The target is a trigger factor C-terminal domain-containing protein from a marine sediment metagenome, and the sequence used may be just one domain of it. The site comprises helical surfaces and a short loop, with aromatic side chains beside a run of acidic ones.

Target sequence: MTLIVNGEKIEDSIIQQEAERLRPSYEQAFKDMDPKEREAQLLDWSRENVIERVLINQEAKKNDDPIPEAPRARPESSCESSAH

Starting nanobody: QVQLQESGGGLVQPGGSLRLSCIASGRTFGIKEYGWFRQVPGKERTFVSGIMWSSGSTYYVNSVKGRFTISRDRAKNTVYLQMNSLKPEDTAVYYCAASKPPDFTIYWGQGTQVTVSS

Modelled complex:
């Protein structure tokens, strides 16, 4: 599936990369689901995370803001990313 | 923190129906999935159903497919679980759950008892 966020195309490899990052904790939490449905849910989570990160980066660039983090501390929903 | 308040549990006969509600309030930012887990005494909580908040995609454990339906009302920050054709093995405390990245931190409600007994 091809994702486009405000004109920015998101490569499938980025979604898969996010899925592999989440997989250890995700599969432990949902170990009793059917594996095919569990994989689909993991990919939905991964797409949501990537979309959020892309949107935050796009908004930061509109304001030409400096990087808001170090030394300033991290937002909690992720790290290079964050708030909805 | 997010606060989750369940309602709608009760005692019902086999074959009956119940509708659980879960109202989310407080710090809901960043939550990607809401859902329901259930727990029988002496066992760990197990996944029942979930709904991705943004897309509306739904997921179910096999034992409830075709009988339970999860849904959401985004305007009311409320998640529902319609439980039909209830069986004695559905008896459990049902917990509303809210999950957010990166490590699937799960926030829990206090639970509502569902008892299916003749």
């Amino acid at each position: 599936m091809t994702l486009i966020v405000n004109g920015e195309k998101i490569e499938d490899s980025i979604i898969q990369q996010e899925a592999e990052r989440l997989r250890p904790s995700y599969e432990q939490a949902f170990k009793d689901m059917d594996p095919k449905e569990r994989e689909a849910q993991l990919l939905d989570w991964s797409r949501e995370n990537v979309i959020e990160r892309v949107l935050i980066n796009q908004e930061a660039k509109k304001n030409d803001d400096p990087i808001p983090e170090a030394p300033r501390a991290r937002p909690e929903s992720s790290c290079e990313s964050s708030a909805h | 923190q997010v606060q989750l308040q369940e309602s709608g549990g009760g005692l019902v006969q086999p074959g009956g129906s119940l509708r659980l509600s879960c109202i989310a309030s407080g710090r809901t930012f960043g939550i990607k999935e809401y859902g329901w887990f259930r727990q029988v005494p002496g066992k760990e909580r197990t996944f029942v159903s979930g709904i991705m908040w943004s897309s509306g995609s739904t997921y179910y454990v096999n034992s409830v497919k075709g009988r339970f339906t999860i849904s959401r009302d985004r305007a009311k920050n409320t998640v529902y679980l319609q439980m039909n054709s209830l069986k004695p093995e559905d008896t459990a405390v049902y917990y509303c759950a809210a999950s957010k990245p990166p490590d699937f931190t799960i926030y829990w409600g206090q639970g509502t008892q569902v008892t299916v007994s003749s």

All structures and binding outcomes here come from computation, and none has been measured. Residues are numbered sequentially along each chain, not by an antibody scheme. Each trial makes swaps in the template, the best binder so far.

What does D103S+F104G do in CDR3?

Prediction: The variant underperforms in silico. Binder F104 rests against target L22, S25, Y26 and W45, while binder D103 only grazes S25. The variant cannot be placed reliably, but stripping the side chain from this largely hydrophobic patch is a plausible cost.

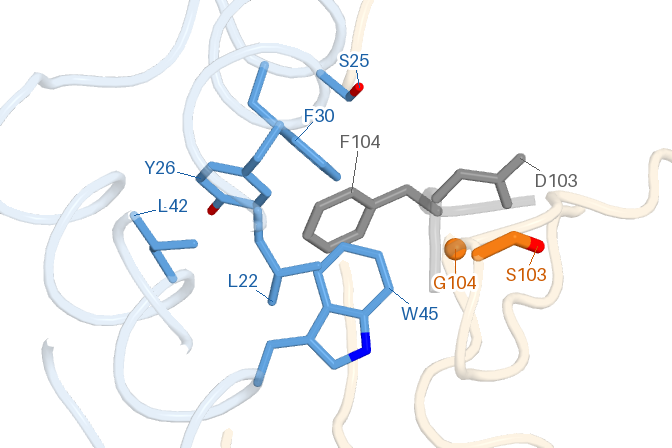
D103S+F104G with target L22, S25, Y26 and W45, showing old side chains in gray, new ones in orange and target residues in blue. These views use one predicted model apiece and draw its polar contacts as dashes; the description keeps to bonds found in a majority of the models.

How does M52I+S54K fare in CDR2?

Prediction: It underperforms the template. Binder M52 lies across target D44, W45 and E48, and binder S54 skims E48. Lysine might seem suited to this acidic spot, but without a dependable pose, neither it nor the branched isoleucine can be judged alone.

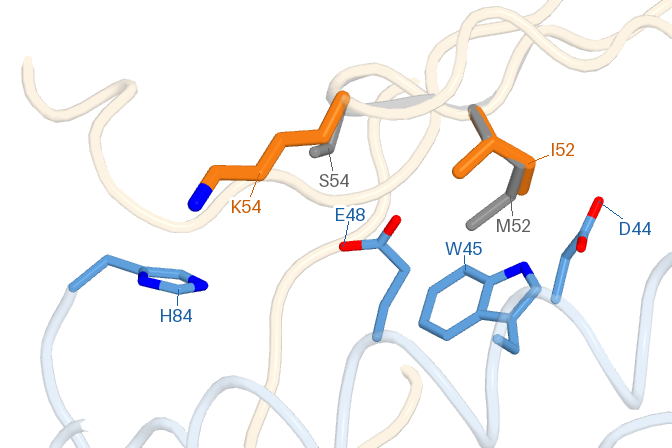
M52I+S54K laid onto the earlier pose, with target D44, W45 and E48.

What follows from S54R+S55N in the same loop?

Prediction: This pair outperforms in silico and enters the template. Both serines had only marginal contact with target E48. Now binder R54 lies against E48 and forms a salt bridge with it, while binder N55 hydrogen-bonds to target D44 and E48. Longer hydrogen-bond donors probably reach these carboxylates better.

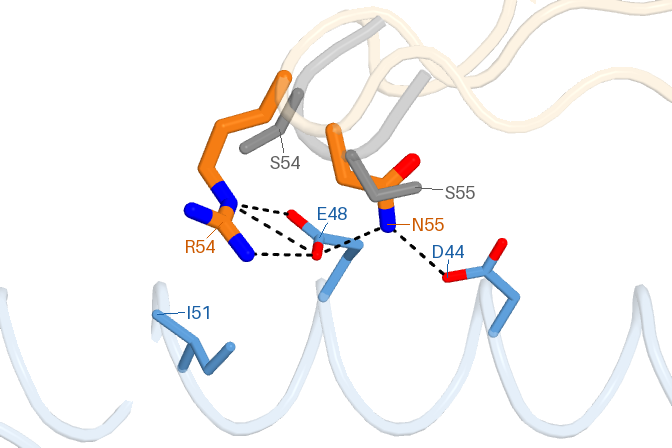
S54R+S55N with target D44, E48 and I51.

What happens with N55L+K100I, in CDR2 and CDR3?

Prediction: The design underperforms. Binder L55 still meets target D44 and E48, but puts hydrocarbon where asparagine offered hydrogen bonds, probably a poor trade beside charged groups. Binder position 100 hardly reaches target W45 with either side chain.

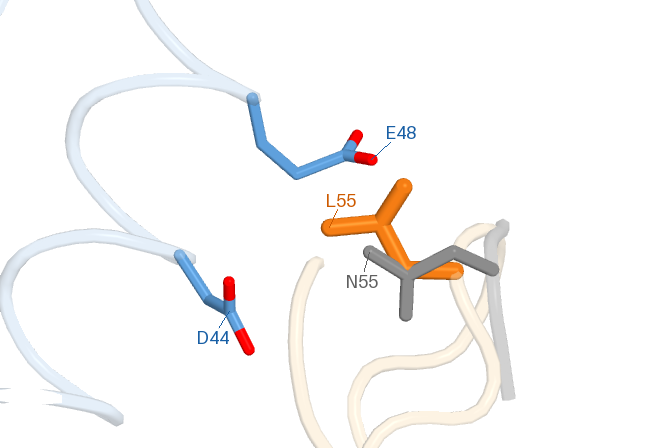
N55L with target D44 and E48.

How does R54Q+N55A in CDR2 compare?

Prediction: It underperforms in silico. Binder Q54 and A55 merely brush target E48, giving up the salt bridge and the hydrogen bonds to the acidic patch. Binder P101 also leaves target N49. This supports the value of the R54 and N55 pair without separating their roles.

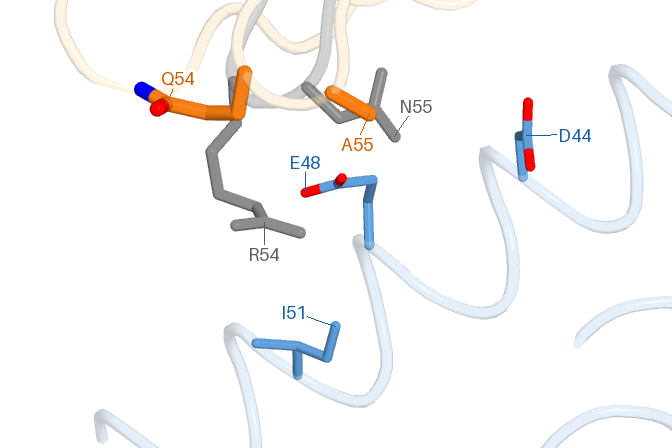
R54Q+N55A with target D44, E48 and I51.

What comes of S57A+P102T, in CDR2 and CDR3?

Prediction: The variant outperforms the template and replaces it. Binder P102 only grazed target R21 and L22. In a shifted pose, T102 makes backbone hydrogen bonds with target R21 and N49, and a further bond to N49. Threonine has a hydroxyl and a backbone NH that proline lacks, which may explain the gain. Binder Y59 also gains a bond to the backbone of target A40.

There are losses too: binder positions 57 and 55 give up their bonds to target D44 and E48 respectively, and binder K32 and E33 stop packing against target W45.

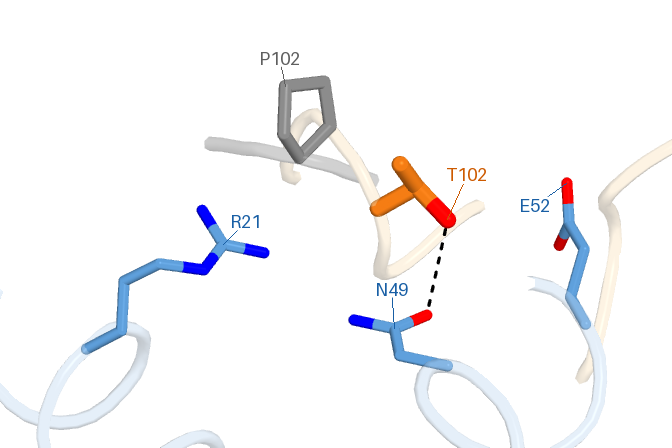
P102T with target R21, N49 and E52.

Where does T58A+F104L, in CDR2 and CDR3, leave the design?

Prediction: It outperforms in silico, and both swaps carry forward. Binder F104 was touching target S25, Y26, A29 and W45, and L104 trades A29 for L22. Leucine may fit this patch more comfortably. Binder position 58 stays at the fringe of target E37, though a contribution from it cannot be excluded.

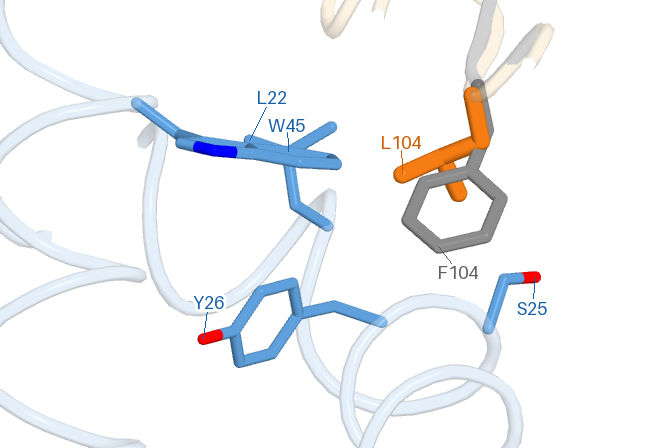
F104L with target L22, S25, Y26 and W45, the old binder laid onto the new pose.

What is the effect of Y59L+S99G, in CDR2 and CDR3?

Prediction: The variant underperforms by a wide margin. Binder Y59 stretches along target E37, A40, Q41 and D44, hydrogen-bonding to D44 and the A40 backbone, while binder S99 sits against target W45. No reliable pose emerges, but leucine cannot supply tyrosine's bonds and glycine has no side chain to pack.

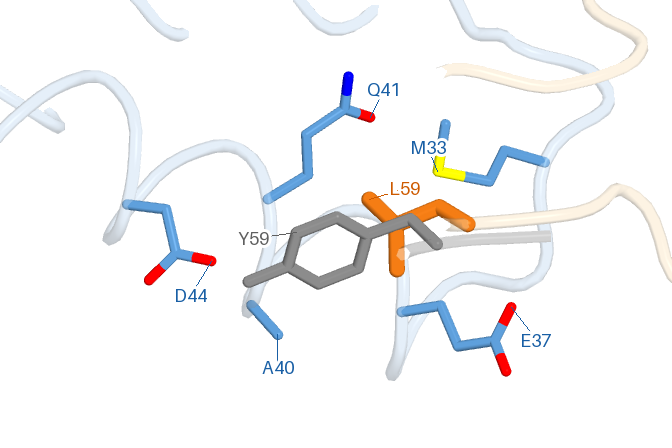
Y59L with target E37, A40, Q41 and D44.

How does K32L+L104F, in CDR1 and CDR3, turn out?

Prediction: It underperforms heavily in silico. Binder L32 contacts target E48 and N49 but cannot keep lysine's salt bridge to target E52. Binder F104 exchanges target L22 for A29, and binder Y59 loses its bond to target A40. Losing a positive charge beside acids is a likely cost, although phenylalanine may share the blame.

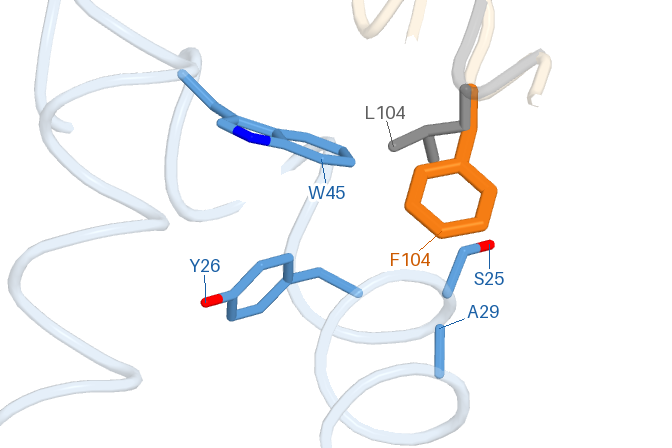
L104F with target S25, Y26, A29 and W45, the old binder laid onto the new pose.

What if CDR3 takes T102P+L104F?

Prediction: This design underperforms by a large amount. Binder P102 loses threonine's bonds to target R21 and N49, and the bonds from binder P101 to N49 and binder Y59 to target A40 go too. Binder F104 covers target L22, S25, Y26, F30 and W45, so broad packing, even with L22 included, apparently does not compensate.

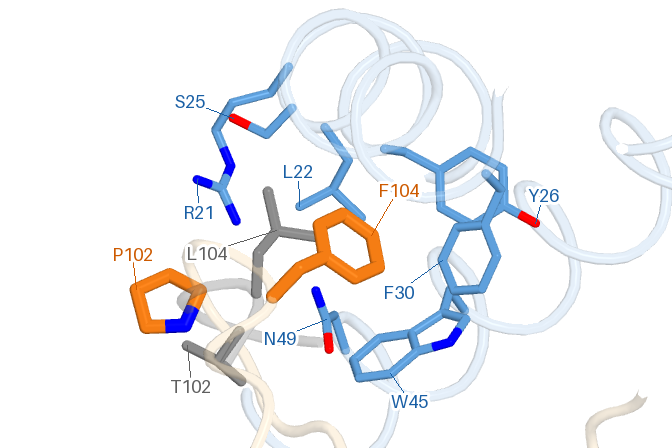
T102P+L104F with target R21, L22, S25, Y26, F30, W45 and N49.

What does K32L+P101S do in CDR1 and CDR3?

Prediction: It strongly underperforms the template. Binder position 32 again loses its salt bridge to target E52. Binder S101 touches target N49 but lacks proline's backbone bond there and its packing on target W45. The bonds from binder E33 to W45 and binder T102 to target R21 also disappear. New framework contacts with target D32 and D34 seem insufficient to offset this.

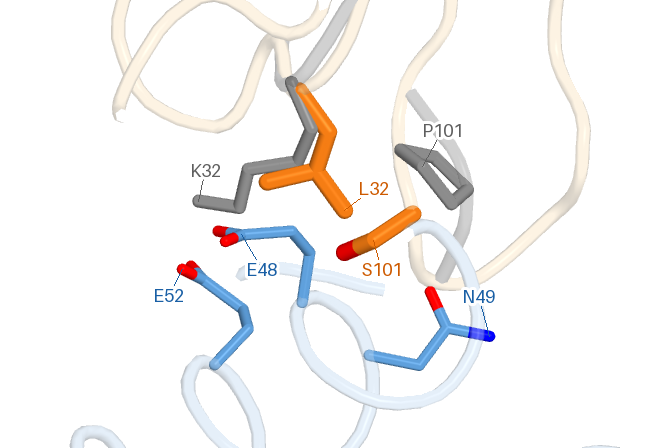
K32L+P101S with target E48, N49 and E52, the old binder laid onto the new pose.

How does CDR3 respond to P101M+T102W?

Prediction: The variant underperforms in silico. The pose moves, both larger side chains make only glancing contact, and the hydrogen bonds to target R21 and N49 vanish. Binder L104 leaves target L22 and S25, and binder F37 leaves target F30. The extra bulk may keep the loop from seating.

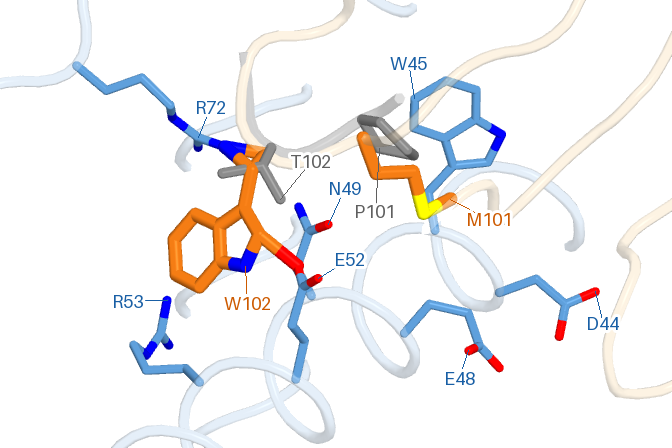
P101M+T102W with target W45, N49 and R72, the old binder laid onto the new pose.

What results from F29S+T102P, in CDR1 and CDR3?

Prediction: The pair underperforms substantially. Binder P102 keeps a backbone bond to target R21, but neither it nor binder P101 bonds to target N49, and binder Y59 loses its bond to target A40. Binder position 29 goes from skimming target E52 to resting on target H84. The lost N49 bonds are again a plausible cause.

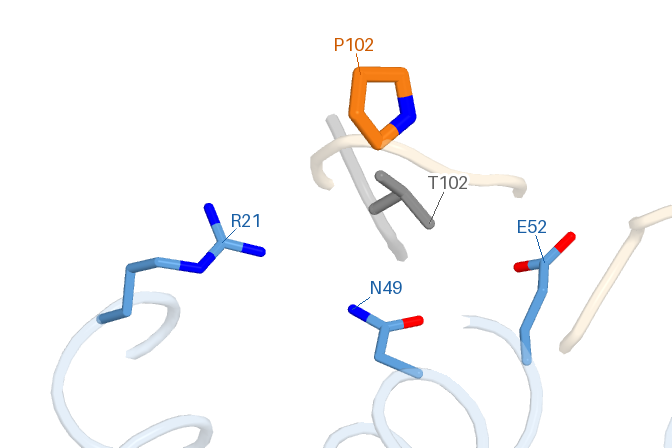
T102P with target R21, N49 and E52.

What about P101S+T102P in CDR3?

Prediction: It underperforms in silico. In an altered pose, binder P102 lies against target L22 and W45, binder S101 scarcely reaches W45, and neither bonds to target R21 or N49. Binder E33 gains a bond to target Q41. Each swap fared worse with a different partner, so their effects may depend on context.

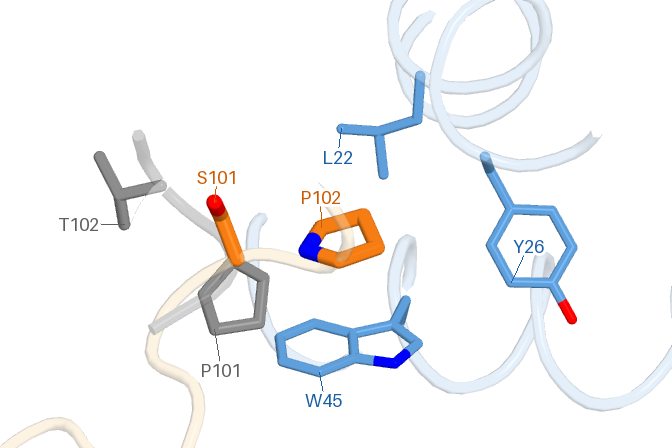
P101S+T102P with target L22, Y26 and W45, the old binder laid onto the new pose.

How does K32R+Y59R fare in CDR1 and CDR2?

Prediction: It underperforms by a long way. Binder K32 pairs with target E52, and binder Y59 spans the helix from target E37 to D44. The arginines yield no trustworthy pose, so their contacts are unknown. Positive charge alone appears insufficient, even on an acidic surface.

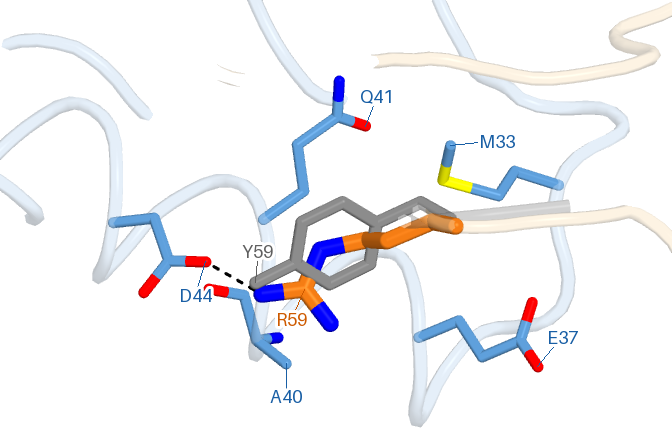
Y59R with target E37, A40, Q41 and D44.

What does F29Y+E33H do in CDR1?

Prediction: The variant greatly underperforms in silico. Binder H33 touches target F30, Q41 and W45, but hydrogen-bonds to Q41 where glutamate bonded to W45. Binder Y59 loses its bond to target A40, and binder position 29 remains peripheral to target E52. Glutamate may be the better partner for tryptophan's ring NH, though the contacts do not readily explain so large a drop.

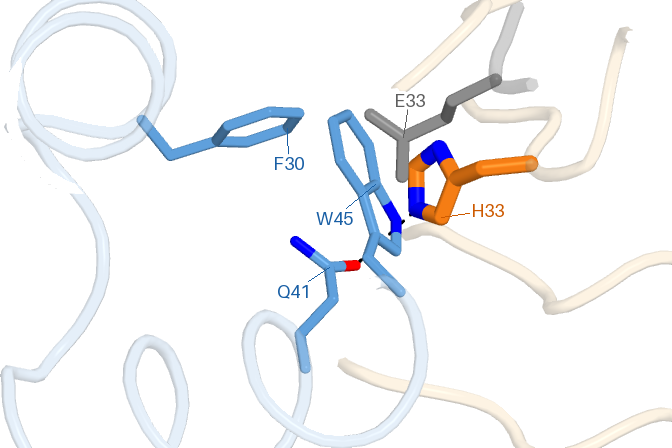
E33H with target F30, Q41 and W45.

The best design is the template from trial 7, carrying S54R+S55N+S57A+T58A+P102T+F104L. It far outperforms the start in silico, and its interface is predicted with confidence.

Final nanobody: QVQLQESGGGLVQPGGSLRLSCIASGRTFGIKEYGWFRQVPGKERTFVSGIMWRNGAAYYVNSVKGRFTISRDRAKNTVYLQMNSLKPEDTAVYYCAASKPTDLTIYWGQGTQVTVSS

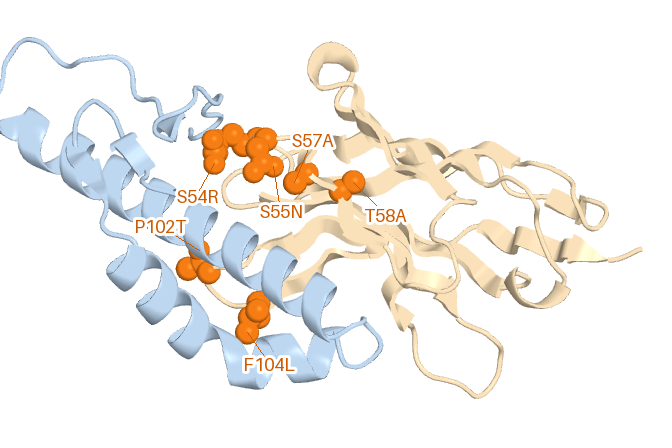
The whole final complex, with the target pale blue, the binder pale orange and side chains that differ from the start as orange spheres.

The predictions favor a binder that packs around target W45 and meets the nearby acids with well-placed polar groups. On the hydrophobic side, that means leucine at binder position 104, with binder S99 and P101 against W45 and binder E33 hydrogen-bonded to it. Along the acidic stretch, binder K32 and R54 form salt bridges with target E52 and E48 respectively, while binder N55 and Y59 bond to target D44. In CDR3, proline followed by a small polar threonine at 101 and 102 supports bonds to target N49 and R21.

The framework adds contacts that no trial tests: binder F37 and F47 on target F30, binder E44 with target K31, and binder Y60 and K65 with target E37.

Because the swaps come in pairs, individual preferences remain inferences. The predictions disfavor designs with leucine at binder 32 or 55, a replacement for Y59 or E33, glycine at 104, proline at 102, or bulky residues at 101 and 102.